Tuning a nanobody against a RidA family protein

The surface this nanobody covers is a mostly helical patch on a RidA family protein from Alphaproteobacteria. Leucines and a tryptophan give it a hydrophobic center, with several acidic side chains and an arginine around it.

Target sequence: MADIKRINSIKNRLSSAVIHNDTAYLSGQVPWDAQNESIEDQTLDVLTKIDQTLADAGTSKDKLLSATIWLTHMEDFDAFNTVWDRWIPEGCEPSRATVGAPLAQLKNHEFRIEIAVIAAI

Starting nanobody: QVQLVEYGGGSVQAGGYLRLSCVASGSISIFKYMGWYRQAPGKERELVASIELFWDPNYADSVKGRFTISRDNAKNTVYLQMNSLKPEDTAVYYCAAKRIVDSKKMYWGQGTQVTVSS

A model of the two together, with the target as the first chain:
């Protein structure tokens, strides 16, 4: 049987998700459609894209195991959490780390957040 | 091209009910906000109910307890269940939505007439 499945691969660079042993490992998601918007709108964009990638991998956010959040500005922490707390199903919160870091910057765009998650299938 | 189309308007007696729906098409971008507004003749358009992605619905005071907004994200559809209708609910009802990709732009439907007779 195939031990590793790859979802939405970019040749020689990354996959949106990698599945091994009933576990999905998602690439970090940045807010491509909200890169110049508020942290709340950027978080909405990231979380809805994560929802889609989890669905593509055959799972959902109620099966999250781990989440890592990188914030460009740690003062965004409370506003980010306001959106996150509404997104997470009751009793399904993953392990979580939220840290400050410079994020990948595109010429014309500011990313304030990136999220990578791991989920059971 | 984003397009909003309302369904379910019509005429009912006071105390009756109607269910409005609004189907959004022309975009695979995410709608962060969907809502219902109404405008009676000679009055300004007013918010009736709205629902933002991940948040609890918001209602105008005049409709709380009687109207319920809901959305079906898979169908890009927003609903308004209108119970215990009163003559003062008579108006053209408009669907409205905002996308994440252009979050400052409000898209509008063409409206559907709701008439509540005594």
């Amino acid at each position: 049987m195939a031990d590793i499945k790859r979802i939405n691969s970019i040749k020689n660079r990354l996959s949106s998700a990698v599945i091994h042993n009933d576990t999905a490992y998602l690439s970090g998601q940045v807010p491509w459609d909200a890169q110049n918007e508020s942290i709340e709108d950027q978080t909405l964009d990231v979380l809805t894209k994560i929802d889609q990638t989890l669905a593509d991998a055959g799972t959902s956010k109620d099966k999250l195991l781990s989440a890592t959040i990188w914030l460009t500005h740690m003062e965004d922490f409370d506003a980010f959490n306001t959106v996150w707390d509404r997104w997470i199903p009751e009793g399904c919160e993953p392990s979580r780390a939220t840290v400050g870091a410079p994020l990948a910057q595109l010429k014309n765009h500011e990313f304030r957040i990136e999220i990578a998650v791991i989920a059971a299938i | 091209q984003v397009q909003l189309v309302e369904y379910g308007g019509g005429s009912v007696q006071a105390g009756g009910y109607l269910r409005l729906s609004c189907v959004a098409s022309g975009s695979i971008s995410i709608f962060k906000y969907m809502g219902w507004y109404r405008q009676a003749p000679g009055k300004e358009r007013e918010l009736v109910a709205s629902i933002e992605l991940f948040w609890d619905p918001n209602y105008a005071d005049s409709v709380k307890g009687r109207f319920t907004i809901s959305r079906d994200n898979a169908k890009n559809t927003v609903y308004l269940q209108m119970n215990s209708l009163k003559p003062e609910d008579t108006a053209v009802y408009y669907c409205a939505a905002k996308r994440i990709v252009d979050s400052k732009k409000m898209y509008w439907g063409q409206g559907t007439q709701v008439t509540v007779s005594s």

All structures and binding effects here are model predictions, and experiments could show otherwise. Residues are numbered sequentially along each chain, without an antibody numbering scheme. Each variant is built on and compared with the template, the best design so far, and mutations are always in the nanobody.

What happens with Lys32His and Val101Lys together? Lys32 in CDR1 forms a salt bridge with the target's Asp41, and Val101 in CDR3 rests against its Asp33.

Result: The pair underperforms in silico, with no reliable binding pose. Histidine is shorter than lysine and mostly neutral, so it may forfeit the salt bridge, but either mutation could be responsible.

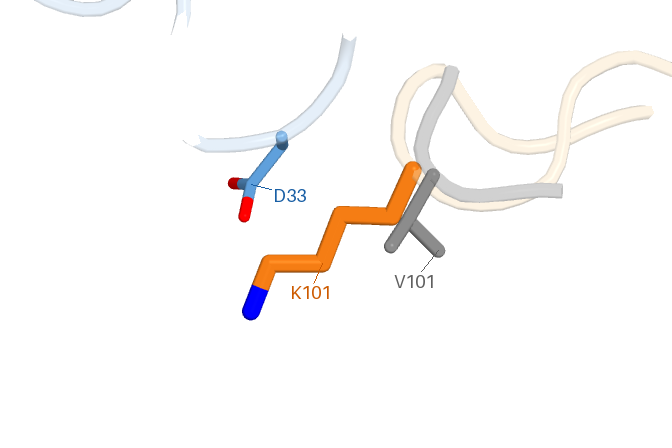
Val101Lys overlaid on the template's pose near Asp33, with the old side chain gray, the new one orange and target residues blue. Only one of the repeated predictions is pictured each time, with dashes for its possible hydrogen bonds; the text goes by what most predictions agree on, which may be fewer bonds.

How does Ser29Leu fare? This CDR1 serine makes no lasting contact with the target.

Result: Computed binding goes down, and the nanobody's placement becomes uncertain. The contacts do not explain why.

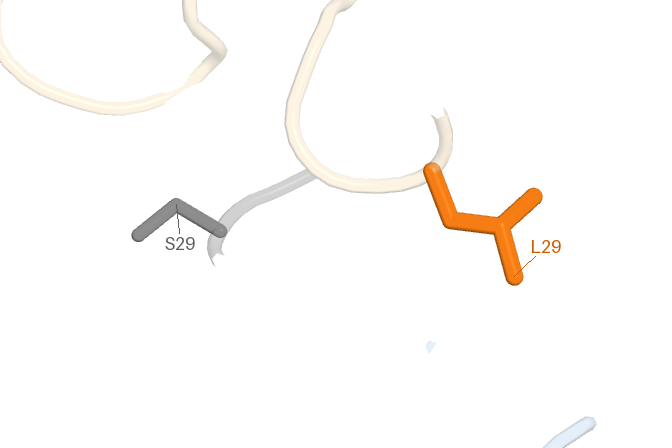
Ser29Leu overlaid on the template's pose, with no target residue close enough to draw.

What does Ser103Thr do? Ser103 in CDR3 hydrogen-bonds to the target's Glu37.

Result: It is a predicted loss, without a dependable pose. Threonine keeps the hydroxyl, but its added methyl may crowd the site or bias the loop's shape.

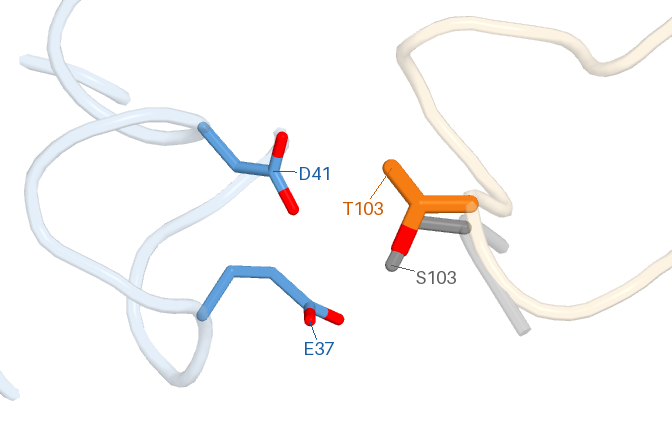
Ser103Thr with the target's Glu37 and Asp41.

What about Asp56Glu, which lengthens an acidic side chain in CDR2? Asp56 forms a salt bridge with the target's Arg86.

Result: Predicted binding is essentially unchanged, and the template stays. Glu56 has no steady partner on the target, which suggests that the salt bridge contributes little.

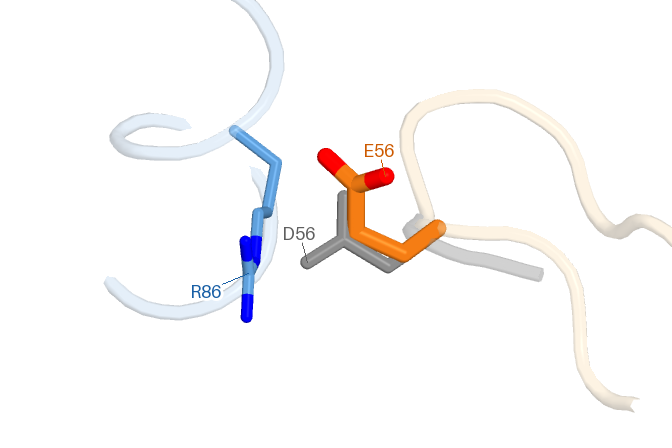
Asp56Glu with the target's Arg86.

How do Lys32Met and Phe54Arg behave together? Lys32 pairs with the target's Asp41, while Phe54 in CDR2 nestles among its Leu44, Leu47, Thr48, Val83, Arg86 and Trp87.

Result: The combination is computed to be unfavorable, and no clear pose emerges. Removing a salt bridge and putting a charge into a largely hydrophobic pocket could each be costly.

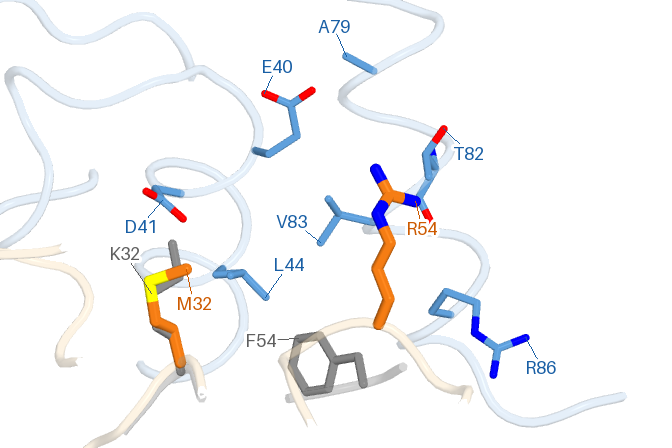
Lys32Met and Phe54Arg overlaid on the template's pose, with target residues including Asp41, Leu44, Val83 and Arg86.

What comes of Trp55Phe with Asp56Ser? Both CDR2 residues meet the target's Arg86, the tryptophan by packing and the aspartate by charge.

Result: This variant is predicted to impair binding and cannot be placed with confidence. Both side chains shrink, and their effects cannot be separated.

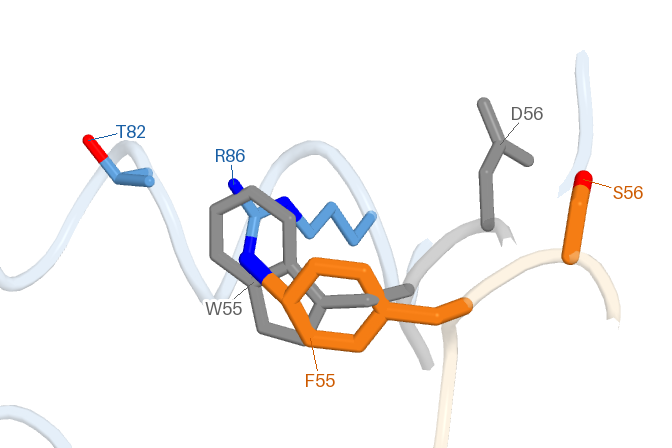
Trp55Phe and Asp56Ser with the target's Thr82 and Arg86.

What is the effect of Leu53Ile? Leu53 in CDR2 only grazes the target's Leu44 and Thr48.

Result: The isomer underperforms in silico, leaving the pose in doubt. Isoleucine branches closer to the backbone, which may disturb the loop beside Phe54.

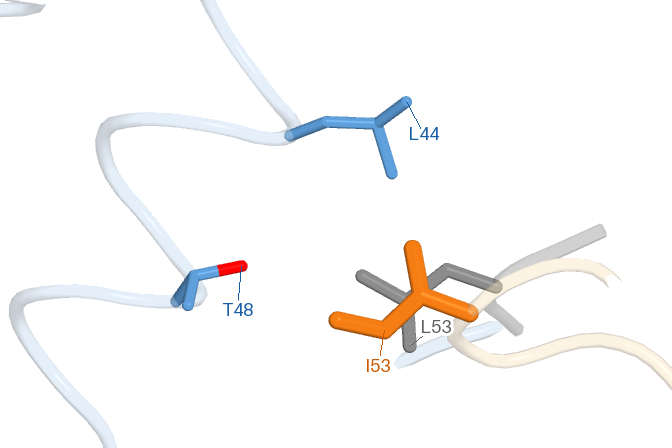
Leu53Ile with the target's Leu44 and Thr48.

What if Phe54His joins Ser103His? Phe54 occupies the pocket by the target's Leu44 and Trp87, and Ser103 bonds to its Glu37.

Result: Computed binding drops, with no trustworthy pose. Histidine may be too polar for the pocket, too bulky in place of serine, or both.

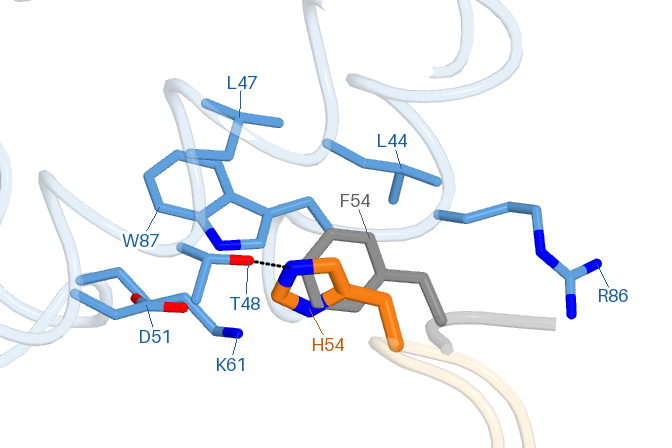
Phe54His with target residues including Leu44, Leu47, Arg86 and Trp87.

How about Phe54Leu with Ile100Thr? Phe54 in its pocket and Ile100 in CDR3 both touch the target's Leu44, and Ile100 also reaches Asp45.

Result: The outcome is a predicted loss and an unsettled pose. Both mutations reduce the nonpolar surface available to cover Leu44, a plausible shared cause.

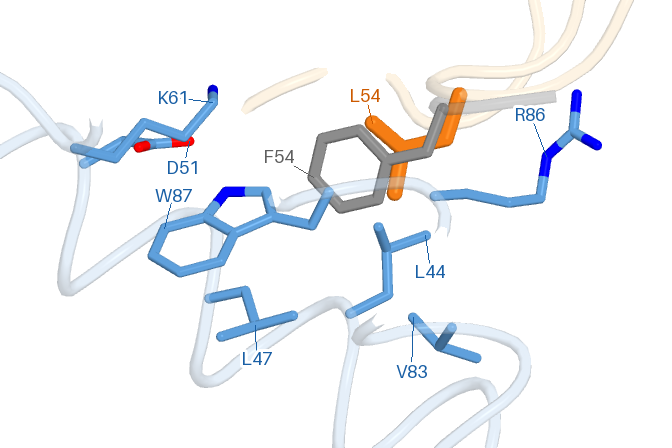
Phe54Leu with target residues including Leu44, Leu47, Val83 and Trp87.

What does Phe54Gln do alone? It puts a flexible amide in place of the ring that lies against the target's Leu44, Leu47 and Trp87.

Result: The mutation is computed to be unfavorable, and no convincing pose is found. This isolates position 54 and suggests that the pocket needs a large nonpolar surface.

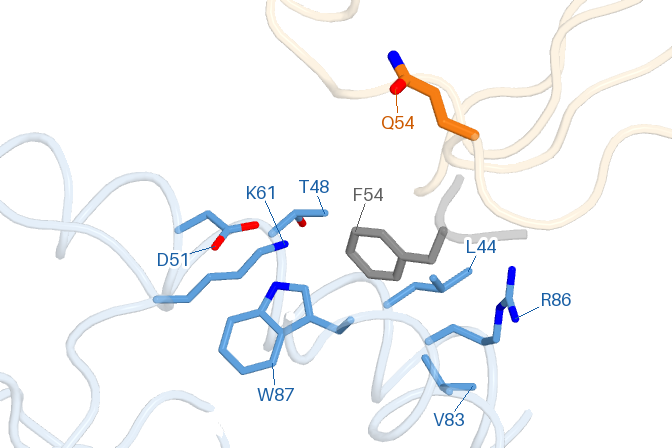
Phe54Gln overlaid on the template's pose, with target residues including Leu44, Val83, Arg86 and Trp87.

And Phe54Tyr? This adds a hydroxyl to the same pocket-filling ring.

Result: Computed binding holds about level, so Phe54 stays. Tyrosine still lies against the target's Leu44, Thr48, Arg86 and Trp87 and adds a hydrogen bond to Asp51, but loses touch with Leu47 and Val83. The new bond may simply offset the lost packing.

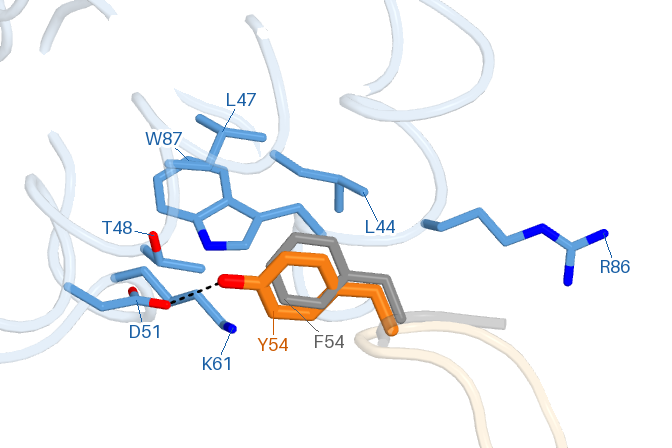
Phe54Tyr with target residues including Leu44, Asp51, Arg86 and Trp87.

Where does Trp55Pro lead? Trp55 leans on the target's Arg86.

Result: Proline is predicted to impair binding, and the docking becomes unreliable. Its ring restricts the backbone, perhaps forcing an unsuitable turn next to Phe54.

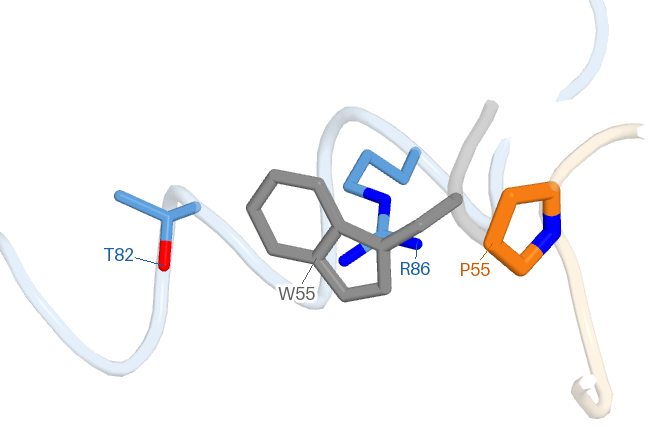
Trp55Pro with the target's Thr82 and Arg86.

What follows from Pro57Thr? This CDR2 proline has no persistent contact with the target.

Result: The variant underperforms in silico and lacks a well-defined pose. No lost contact accounts for this, though the proline may help hold the loop's shape.

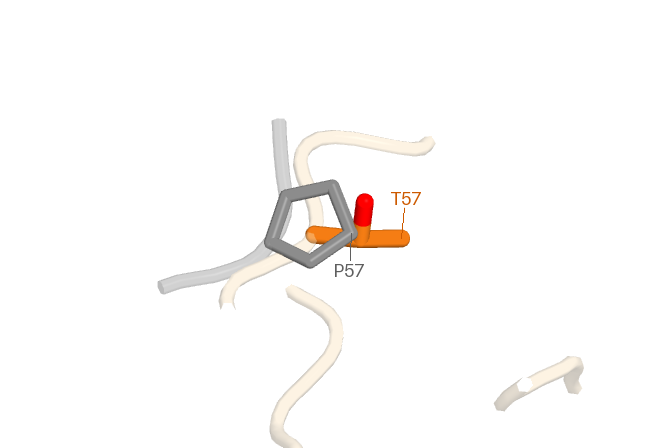
Pro57Thr, with no target residue within drawing range.

How does the charge reversal Asp56Lys play out? Asp56 is the salt-bridge partner of the target's Arg86.

Result: It is a predicted gain, and this variant becomes the template. Lys56 makes no stable target contact, so the bridge again looks dispensable. A more positive nanobody may suit this acidic surface, although that is only an inference.

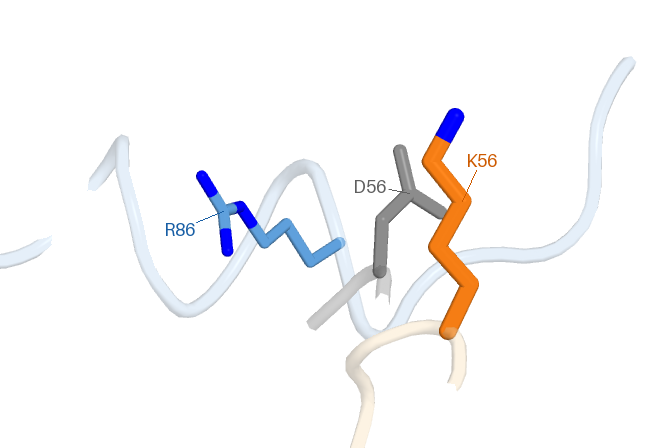
Asp56Lys with the target's Arg86.

What do Ile100Trp and Ser103Thr do to this template? Here Ile100 touches the target's Ala34, Leu44 and Asp45, and Ser103 hydrogen-bonds to its Glu37 and Asp41.

Result: Computed binding falls sharply, and no credible pose remains. Tryptophan may be too large for the space, but Ser103Thr was already unfavorable alone, so the loss cannot be pinned on position 100.

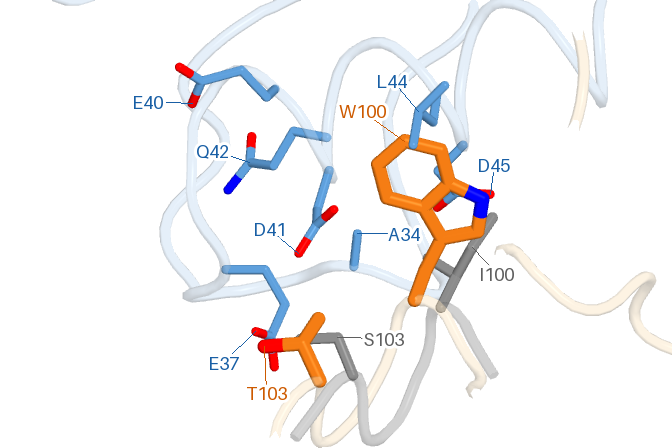
Ile100Trp and Ser103Thr overlaid on the template's pose, with target residues including Ala34, Glu37, Asp41, Leu44 and Asp45.

What happens with Trp55Gly? It removes the whole side chain that rests on the target's Arg86.

Result: The variant outperforms the template in silico by a wide margin and replaces it. Gly55 has no steady contact itself, but the interface shifts. The nanobody's Leu53 now presses on the target's Leu44 and makes a backbone hydrogen bond to Arg86, while its Ile30 meets Asp45. In CDR3, Val101 leaves the target's Asp33, and Ser103 gives up its bonds to Glu37 and Asp41.

Glycine probably lets CDR2 bend and settle closer. Since proline also removes bulk yet fared poorly, backbone freedom seems to matter more than size alone.

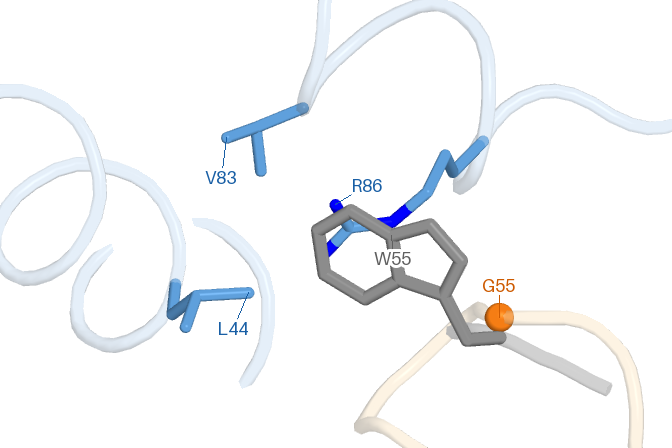
Trp55Gly with the target's Leu44, Val83 and Arg86.

How does Ser29Leu fare alongside Phe31Leu? Neither original CDR1 residue holds a steady contact with the target.

Result: The pair is predicted to improve binding, and both mutations are kept. Neither leucine gains a lasting contact, so the effect may come through loop shape. Ser29Leu alone was unfavorable earlier, but the template has changed since, so neither mutation can take sole credit.

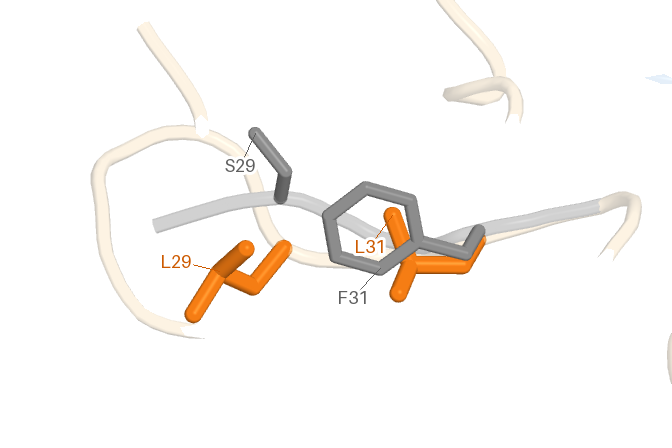
Ser29Leu and Phe31Leu, with no target residue near enough to show.

The best design overall carries Ser29Leu, Phe31Leu, Trp55Gly and Asp56Lys. It far outperforms the starting nanobody in silico, though its predicted interface is only moderately confident.

Final nanobody: QVQLVEYGGGSVQAGGYLRLSCVASGSILILKYMGWYRQAPGKERELVASIELFGKPNYADSVKGRFTISRDNAKNTVYLQMNSLKPEDTAVYYCAAKRIVDSKKMYWGQGTQVTVSS

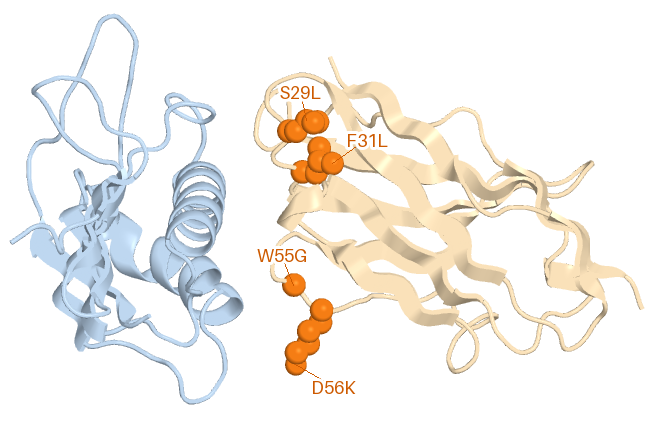
The final complex, with the target pale blue, the nanobody pale orange and side chains that differ from the start as orange spheres.

For this target, the predictions favor hydrophobic cover around its Leu44. The nanobody's Phe54 sits against Leu44, Leu47, Arg86 and Trp87, and a large aromatic ring suits that position, with tyrosine about equal to phenylalanine. Leu53 adds packing on Leu44 and a backbone bond to Arg86, while Ile100 spans the target's Asp41, Leu44 and Asp45.

At the rim, the nanobody's Lys32 pairs with Asp41 and looks worth keeping, though like Ile100 it was only replaced in double mutants. Aliphatic side chains complete the modelled interface: Ile28 on the target's Asp33, Ile30 on Asp45 and Thr48, and Val101 on Glu37.

The predictions also favor residues that seem to act indirectly, namely glycine at nanobody position 55, lysine at 56, proline at 57 and the leucine pair at 29 and 31. They argue against glutamine at 54, and less directly against other small or polar residues there, as well as isoleucine at 53, proline at 55 and threonine at 103. Above all, they favor a CDR2 loop free to settle against the target, even at the cost of side-chain contacts with Arg86.